Q: What surface of the cell shape determination protein CcmA does this 84-residue minibinder cover?

Target: MSIITAGTICEGKLRSPGSIRIEGRIVGEIVAAQTVSIGSSGEVEGNVSAKTVTVGGKVSGGVLAQEKLVFESKAVVRGDVRAAKLVIDEGALFDGKCIMSDSKGMPSQIGSEVKPDLRRPDQK

Starting binder: GRPILALRIRERIEGEPMTIRMEPAIFSSAAAARRHYRRERRRFLAEVARRARGNPELLRRHRRLVETAFRIYRQNIEAAERAQ

Structure prediction before any mutation:
């Protein structure tokens, strides 16, 4: 289990085969095989991916929770998220899109890079 | 239409800090999902008003949670329609 303590600033990619608890600031990507827990002092700019993600602090960017996403009362989340289950506690603030799906679900949107071969409007 | 994913919403604990849980559900069509959305949103807002009677701050917090949850619900209906 990895812990990023308050006052720590990390830029780059953080990967764990287990779980990560964040009380400091991360700029970049966080990938855990099990759980990412962002404490009330934690701040993340970038993407977070795990089976379970619990947000008690600030996240600006994308979140992929394969099984469960929890927004705790002090959470502030800006960006797009995807989860199979979502739990929102009173007080949490969320500005973005949330697409619910199983762990095999489609990405929030098909990569929207406009390629020469991608003609026409997106459907519907 | 086609079956689409929609969200099931449950209030966790009455009188305690309110929590909303959302899970995928399947509807026979986008129209059916939208009808369910309107009915449930109305019910949740009425229930919040009833439970928070006499406490304006509690009412505001509960309504904000409900509106956030139902905005997500609408987003999922719209996303499912685009994927058809």
């Amino acid at each position: 289990m990895s812990i990023i303590t308050a006052g720590t600033i990390c830029e780059g990619k953080l990967r764990s085969p287990g779980s990560i608890r964040i009380e400091g600031r991360i700029v970049g990507e966080i990938v855990a095989a099990q759980t990412v827990s962002i404490g009330s002092s934690g701040e993340v700019e970038g993407n977070v991916s795990a089976k379970t993600v619990t947000v008690g602090g600030k996240v600006s960017g994308g979140v992929l929770a394969q099984e469960k996403l929890v927004f705790e009362s002090k959470a502030v989340v800006r960006g797009d998220v995807r989860a199979a289950k979502l739990v929102i506690d009173e007080g949490a603030l969320f500005d973005g899109k949330c697409i619910m799906s199983d762990s095999k679900g489609m990405p929030s949107q098909i990569g929207s890079e406009v390629k020469p071969d991608l003609r026409r409007p997106d459907q519907k | 239409g086609r079956p689409i994913l929609a969200l099931r919403i449950r209030e966790r604990i009455e009188g305690e800090p309110m929590t909303i849980r959302m899970e995928p559900a399947i509807f026979s069509s986008a129209a059916a999902a939208r009808r369910h959305y309107r009915r449930e949103r109305r019910r949740f807002l009425a229930e919040v008003a009833r439970r928070a009677r006499g406490n304006p701050e509690l009412l505001r917090r509960h309504r904000r949670l409900v509106e956030t949850a139902f905005r997500i619900y609408r987003q999922n209906i719209e996303a499912a329609e685009r994927a058809q």

A: It covers mostly strand residues between target L86 and M100. The binder's second strand pairs with the backbone of target L86 and I88, while its second helix lies along target F94 to M100. All structures and binding outcomes here are computed predictions, not measurements. Each candidate is compared with the reference, the best design so far.

Q: Do the mutations T19->I and E81->K make it a better binder?

A: No, a worse one is predicted. Binder I19 rests against target D89 but cannot keep threonine's hydrogen bond, and binder L7 leaves target M100 as the pose shifts. Binder position 81 has no steady contact either way.

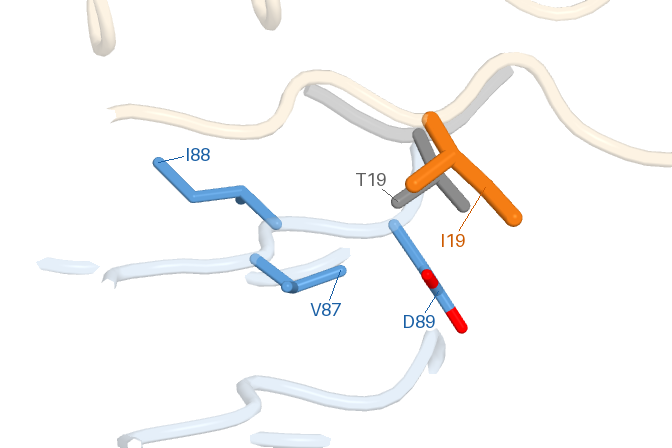
T19->I beside target V87, I88 and D89, with the old side chain gray, the new orange and target residues blue. Each close-up shows one of several predicted models, with close polar atoms joined by dashes; the description keeps to bonds found in a majority of the models.

Q: Does R21->G with Q75->S weaken or strengthen the association?

A: It greatly weakens the predicted association, leaving no reliable pose. Binder R21 normally touches target V87, and binder Q75 hydrogen-bonds to the backbone of target G96 and C98. Glycine may loosen the strand, and serine is probably too short.

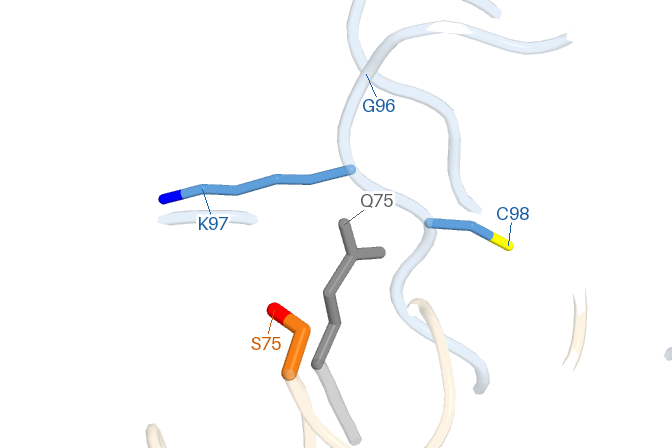
Q75->S on the reference pose, beside target G96, K97 and C98.

Q: Is I72->V with N76->M deleterious to binding?

A: Yes, severely, according to the prediction, which finds no convincing complex. Valine trims a side chain that sits against target F94 and C98. Methionine lacks the amide that bonds to the backbone of target C98 and M100. Either loss could matter.

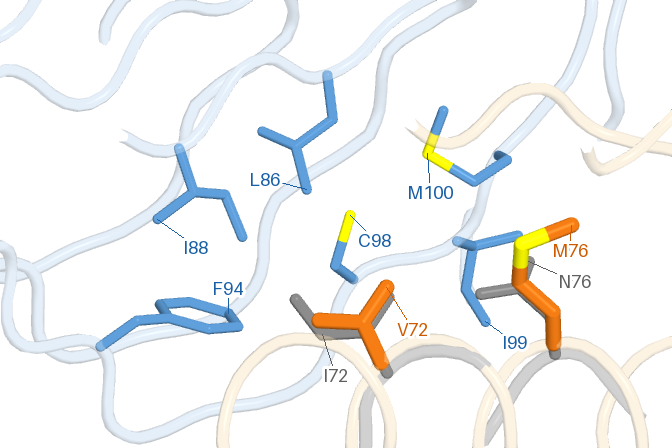
I72->V and N76->M on the reference pose, near target F94, C98 and M100.

Q: If we swap in R71->P and R82->K, does the binder hold on differently?

A: Yes, it is predicted to lose hold badly, with no dependable placement. Proline removes binder R71's hydrogen bonds to the backbone of target F94 and G96 and probably disrupts the helix. Binder K82 keeps the positive charge that lies near target K97 in the reference.

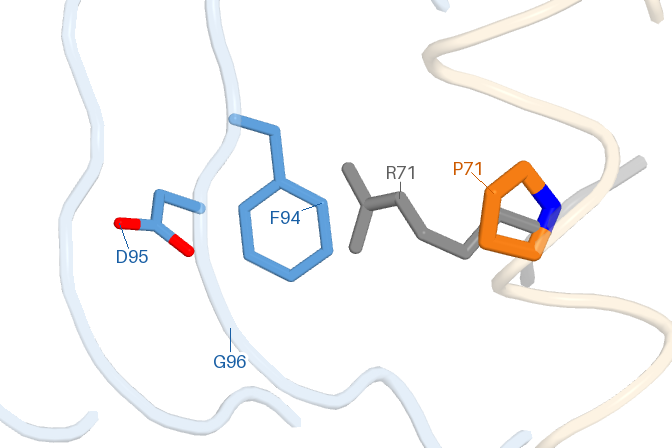
R71->P on the reference pose, beside target F94, D95 and G96.

Q: What would you anticipate from Q75->S with R82->E?

A: A decline in predicted binding. Binder E82 removes the like charge near target K97 but gains no steady contact. Binder S75 loses the bonds to target G96 and C98, again suggesting that glutamine's reach matters.

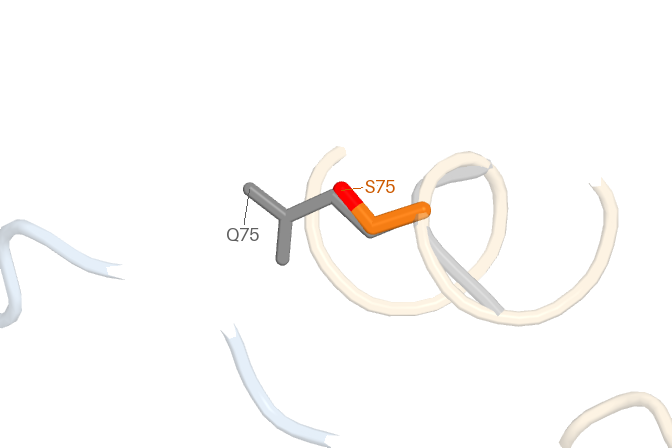
Q75->S, with no target residue close enough to draw.

Q: Do M18->P and R21->E make a better binder?

A: Yes, in the model they do, and this becomes the reference. Binder P18 keeps the backbone pairing with target E90 and may stiffen its loop. Binder E21 still touches target V87 and adds a salt bridge to target K85, plausibly a better charge match than arginine.

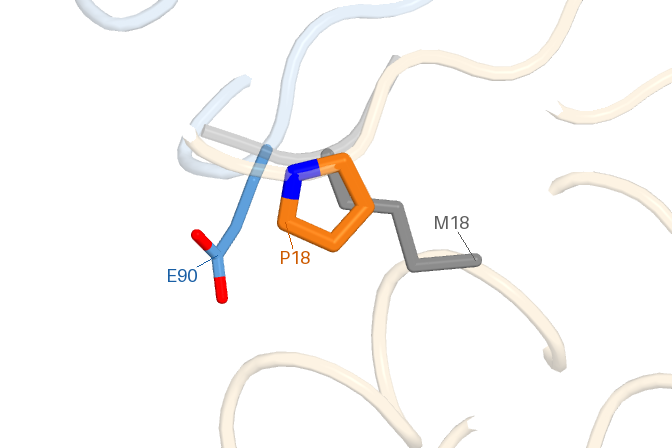
M18->P beside target E90.

Q: Does R35->G with N76->W weaken or strengthen the association?

A: It weakens the modelled association. Binder W76 keeps a hydrogen bond to target C98 but loses the one to target M100; unlike an amide, its ring offers only a donor. Binder position 35 has no steady contact, though glycine could destabilize the first helix.

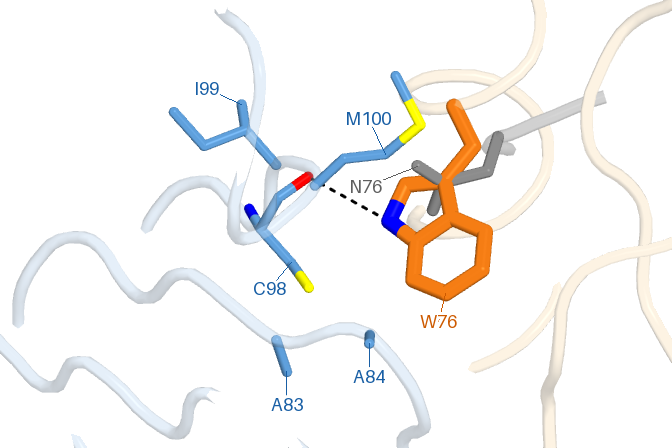
N76->W near target C98, I99 and M100.

Q: Is R8->K with E21->I deleterious?

A: No, it is predicted to be about neutral, so the reference stays. Binder K8 loses only a glancing contact with target S108. Binder I21 lies against target K85 and V87 without the salt bridge, suggesting that the bridge is dispensable.

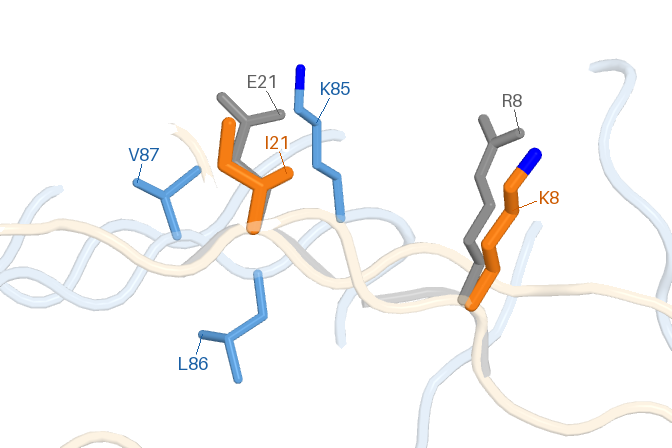
E21->I and R8->K, with target K85, L86 and V87.

Q: With R10->G and M22->Q, does the binder hold on differently?

A: Yes, its predicted hold is far weaker. Binder Q22 keeps the backbone bond to target L86 but loses methionine's packing against target L86 and I88, a patch that probably disfavors polar groups. Binder G10 removes a like charge near target K85 but may destabilize the first strand.

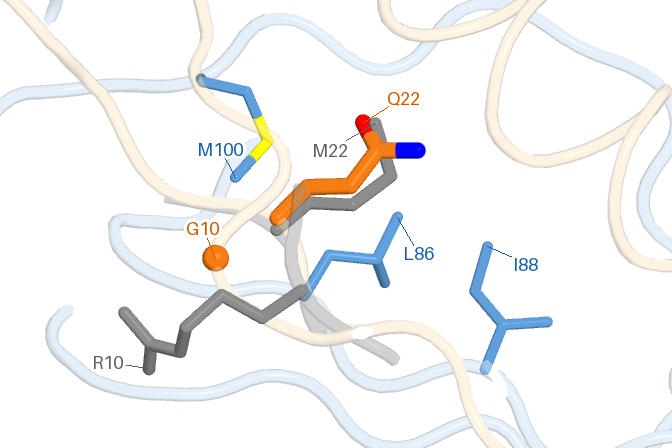
M22->Q and R10->G, with target L86, I88 and M100.

Q: What would you anticipate from E21->R with R35->E?

A: A decline in computed binding. Binder R21 still touches target V87, but gives up the salt bridge and sits near target K68, so repulsion is a plausible cause. Binder position 35 stays off the interface.

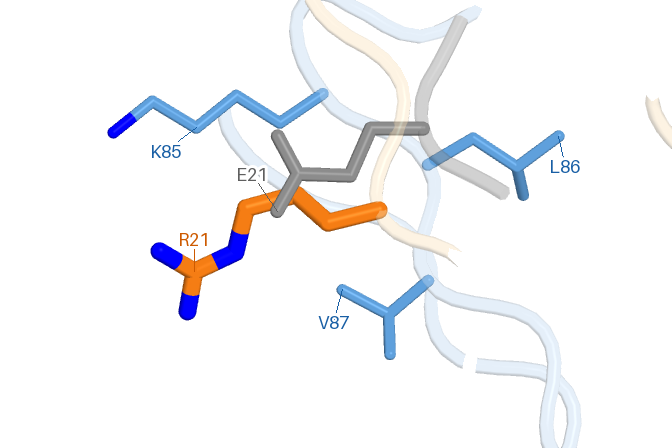
E21->R beside target K85, L86 and V87.

Q: Do M22->L and I26->E make a better binder?

A: Yes, a better one is predicted, and both carry forward. Binder L22 keeps the backbone bond and nestles against target L86 and M100 instead of L86 and I88. Binder E26 drops a loop contact with target P107. Leucine may fit this hydrophobic patch better, though neither mutation is tested alone.

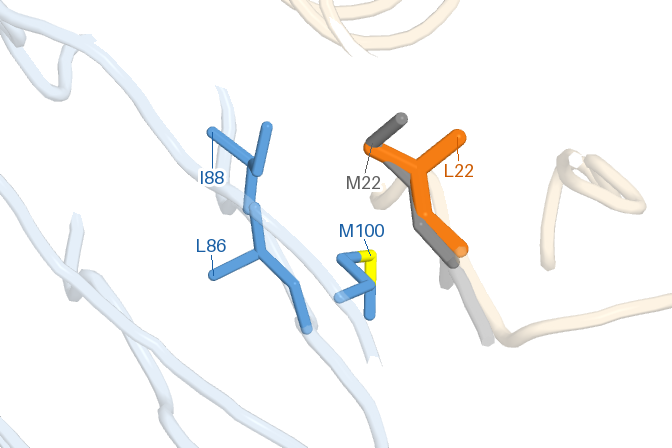
M22->L among target L86, I88 and M100.

Q: Does E14->R with T19->R weaken or strengthen the association?

A: Neither, by prediction, so the reference stands. Binder R19 trades a hydrogen bond for a salt bridge with target D89 and touches target V87. Binder L22 slips off target M100, perhaps offsetting that. Binder position 14 has no lasting contact.

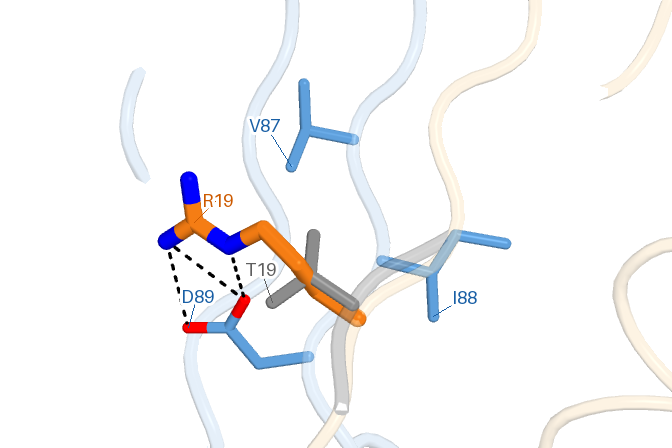
T19->R beside target V87, I88 and D89.

Q: Is L7->M with L65->V deleterious?

A: Yes, it is predicted to be highly deleterious. Binder V65 still meets target I88 and E90, but binder positions 7 and 22 both lose target M100, and binder Q75 loses its bond to target G96. Looser packing around that methionine may contribute.

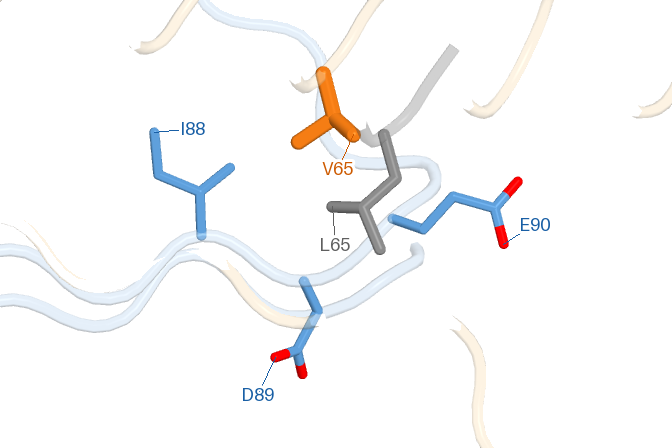
L65->V beside target I88, D89 and E90.

Q: If we swap in E11->M and T19->R, does the hold change?

A: Yes, it is expected to hold on better, making this the reference. Binder R19 again bridges to target D89, which binder P17 now touches too, and this time binder L22 stays on target M100. Binder position 11 has no steady contact before or after, so the contacts leave its role unexplained.

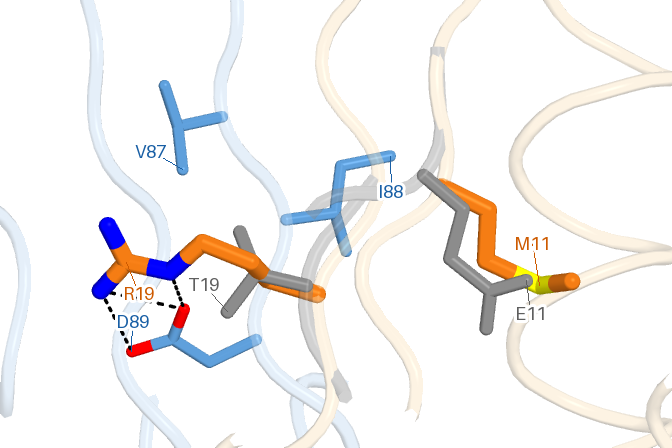
T19->R and E11->M, with target V87, I88 and D89.

Q: What would you anticipate from L7->V with L22->R?

A: A steep predicted decline, with no trustworthy pose. Both binder leucines touch target M100 in the reference. Valine has less reach, and arginine would bring a charge into the hydrophobic patch around target L86.

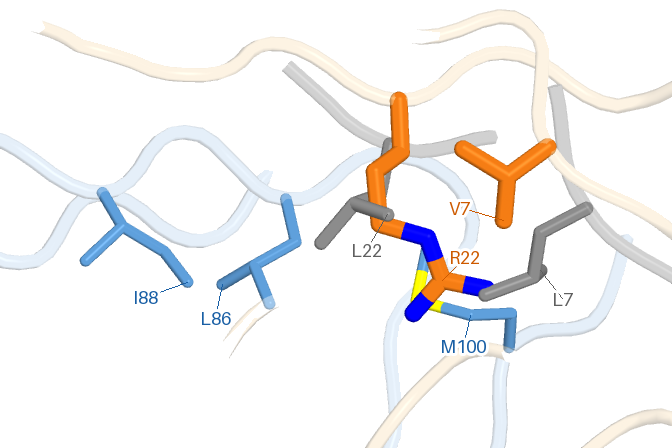
L22->R and L7->V, with target L86, I88 and M100.

Q: Do I20->S and N76->Y make a better binder?

A: No, a far worse one in the model. Binder S20 keeps its backbone bond to target I88. Binder Y76 bonds to target M100 but no longer to C98, and binder Q75 loses its backbone partners, suggesting that the bulky ring disturbs the helix's seating.

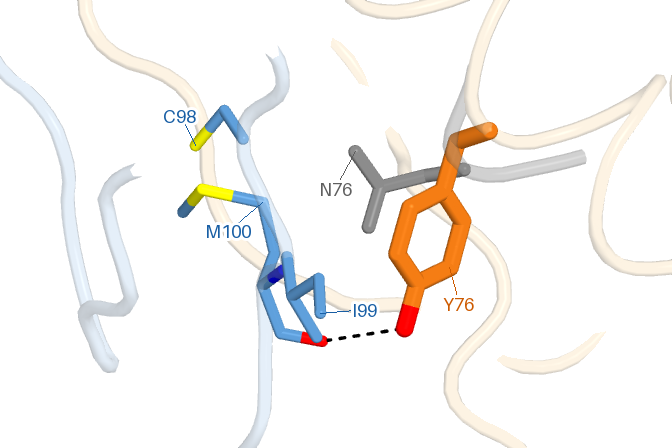
N76->Y beside target C98, I99 and M100.

Q: Does I20->Y with P24->A weaken or strengthen the association?

A: It sharply weakens the predicted association. Binder Y20 still pairs with target I88, but binder A24 only grazes target M100 and S101, where proline sits snugly. Binder L22 leaves target M100, and packing on target D89 is lost too. Either size change could be responsible.

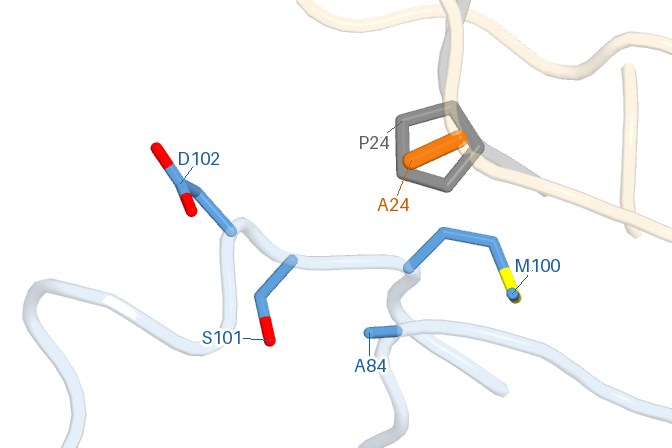
P24->A near target A84, M100, S101 and D102.

Q: Is R71->Q with N76->E deleterious?

A: Yes, predicted binding suffers. Binder Q71 no longer reaches target F94 and G96. Binder E76 still bonds to target M100, but it and binder Q75 lose target C98. Glutamate cannot donate a hydrogen bond as asparagine does, which may explain part of this.

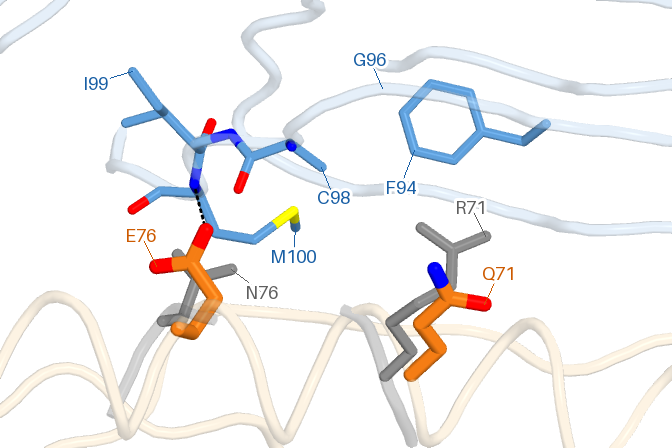
N76->E and R71->Q, with target F94, G96, C98 and M100.

Q: With I20->L and L22->E, does the binder hold on differently?

A: Yes, its modelled hold is far poorer, and its placement is uncertain. Glutamate would put a charge against target L86 and M100. Leucine is a milder change, though it favors strands less than the isoleucine paired with target I88.

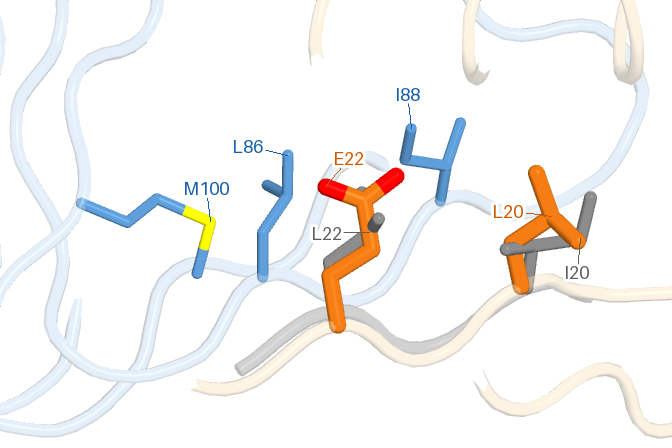
L22->E and I20->L on the reference pose, near target L86, I88 and M100.

Q: Which design comes out best overall?

A: The one carrying E11->M, M18->P, T19->R, R21->E, M22->L and I26->E. It is predicted to bind far better than the start, with a confidently modelled interface.

Its sequence: GRPILALRIRMRIEGEPPRIELEPAEFSSAAAARRHYRRERRRFLAEVARRARGNPELLRRHRRLVETAFRIYRQNIEAAERAQ

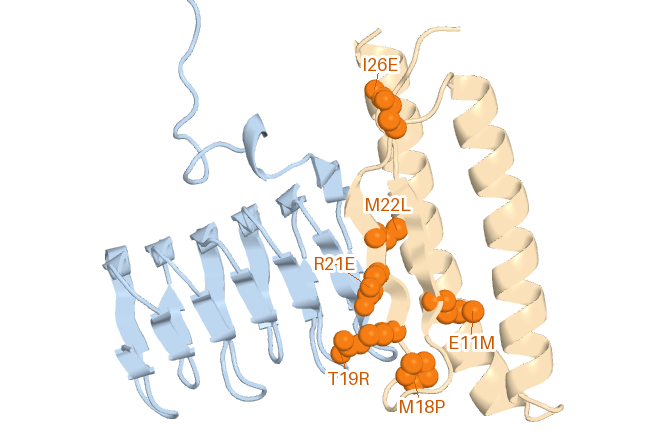
The final complex, with the target pale blue, the binder pale orange and side chains that differ from the start as orange spheres.

Q: What does this target want from a binder?

A: The mutations come in pairs, so single-position preferences are inferences. The predictions favor backbone pairing from binder positions 18, 20 and 22 to target E90, I88 and L86, with binder L7, L22 and P24 gathered around target M100. They suit glutamate or isoleucine at binder position 21, near target K85, and accept arginine at 19, facing target D89.

Along the binder's helix, they favor keeping hydrophobic L65 and I72, plus R71, Q75 and N76, whose polar side chains have the reach and donors to bond with the target's backbone. They argue against polar or charged residues at binder position 22, arginine at 21, replacing I20 or N76, shortening the helix's contact side chains, and putting glycine in the strands or proline in the helix.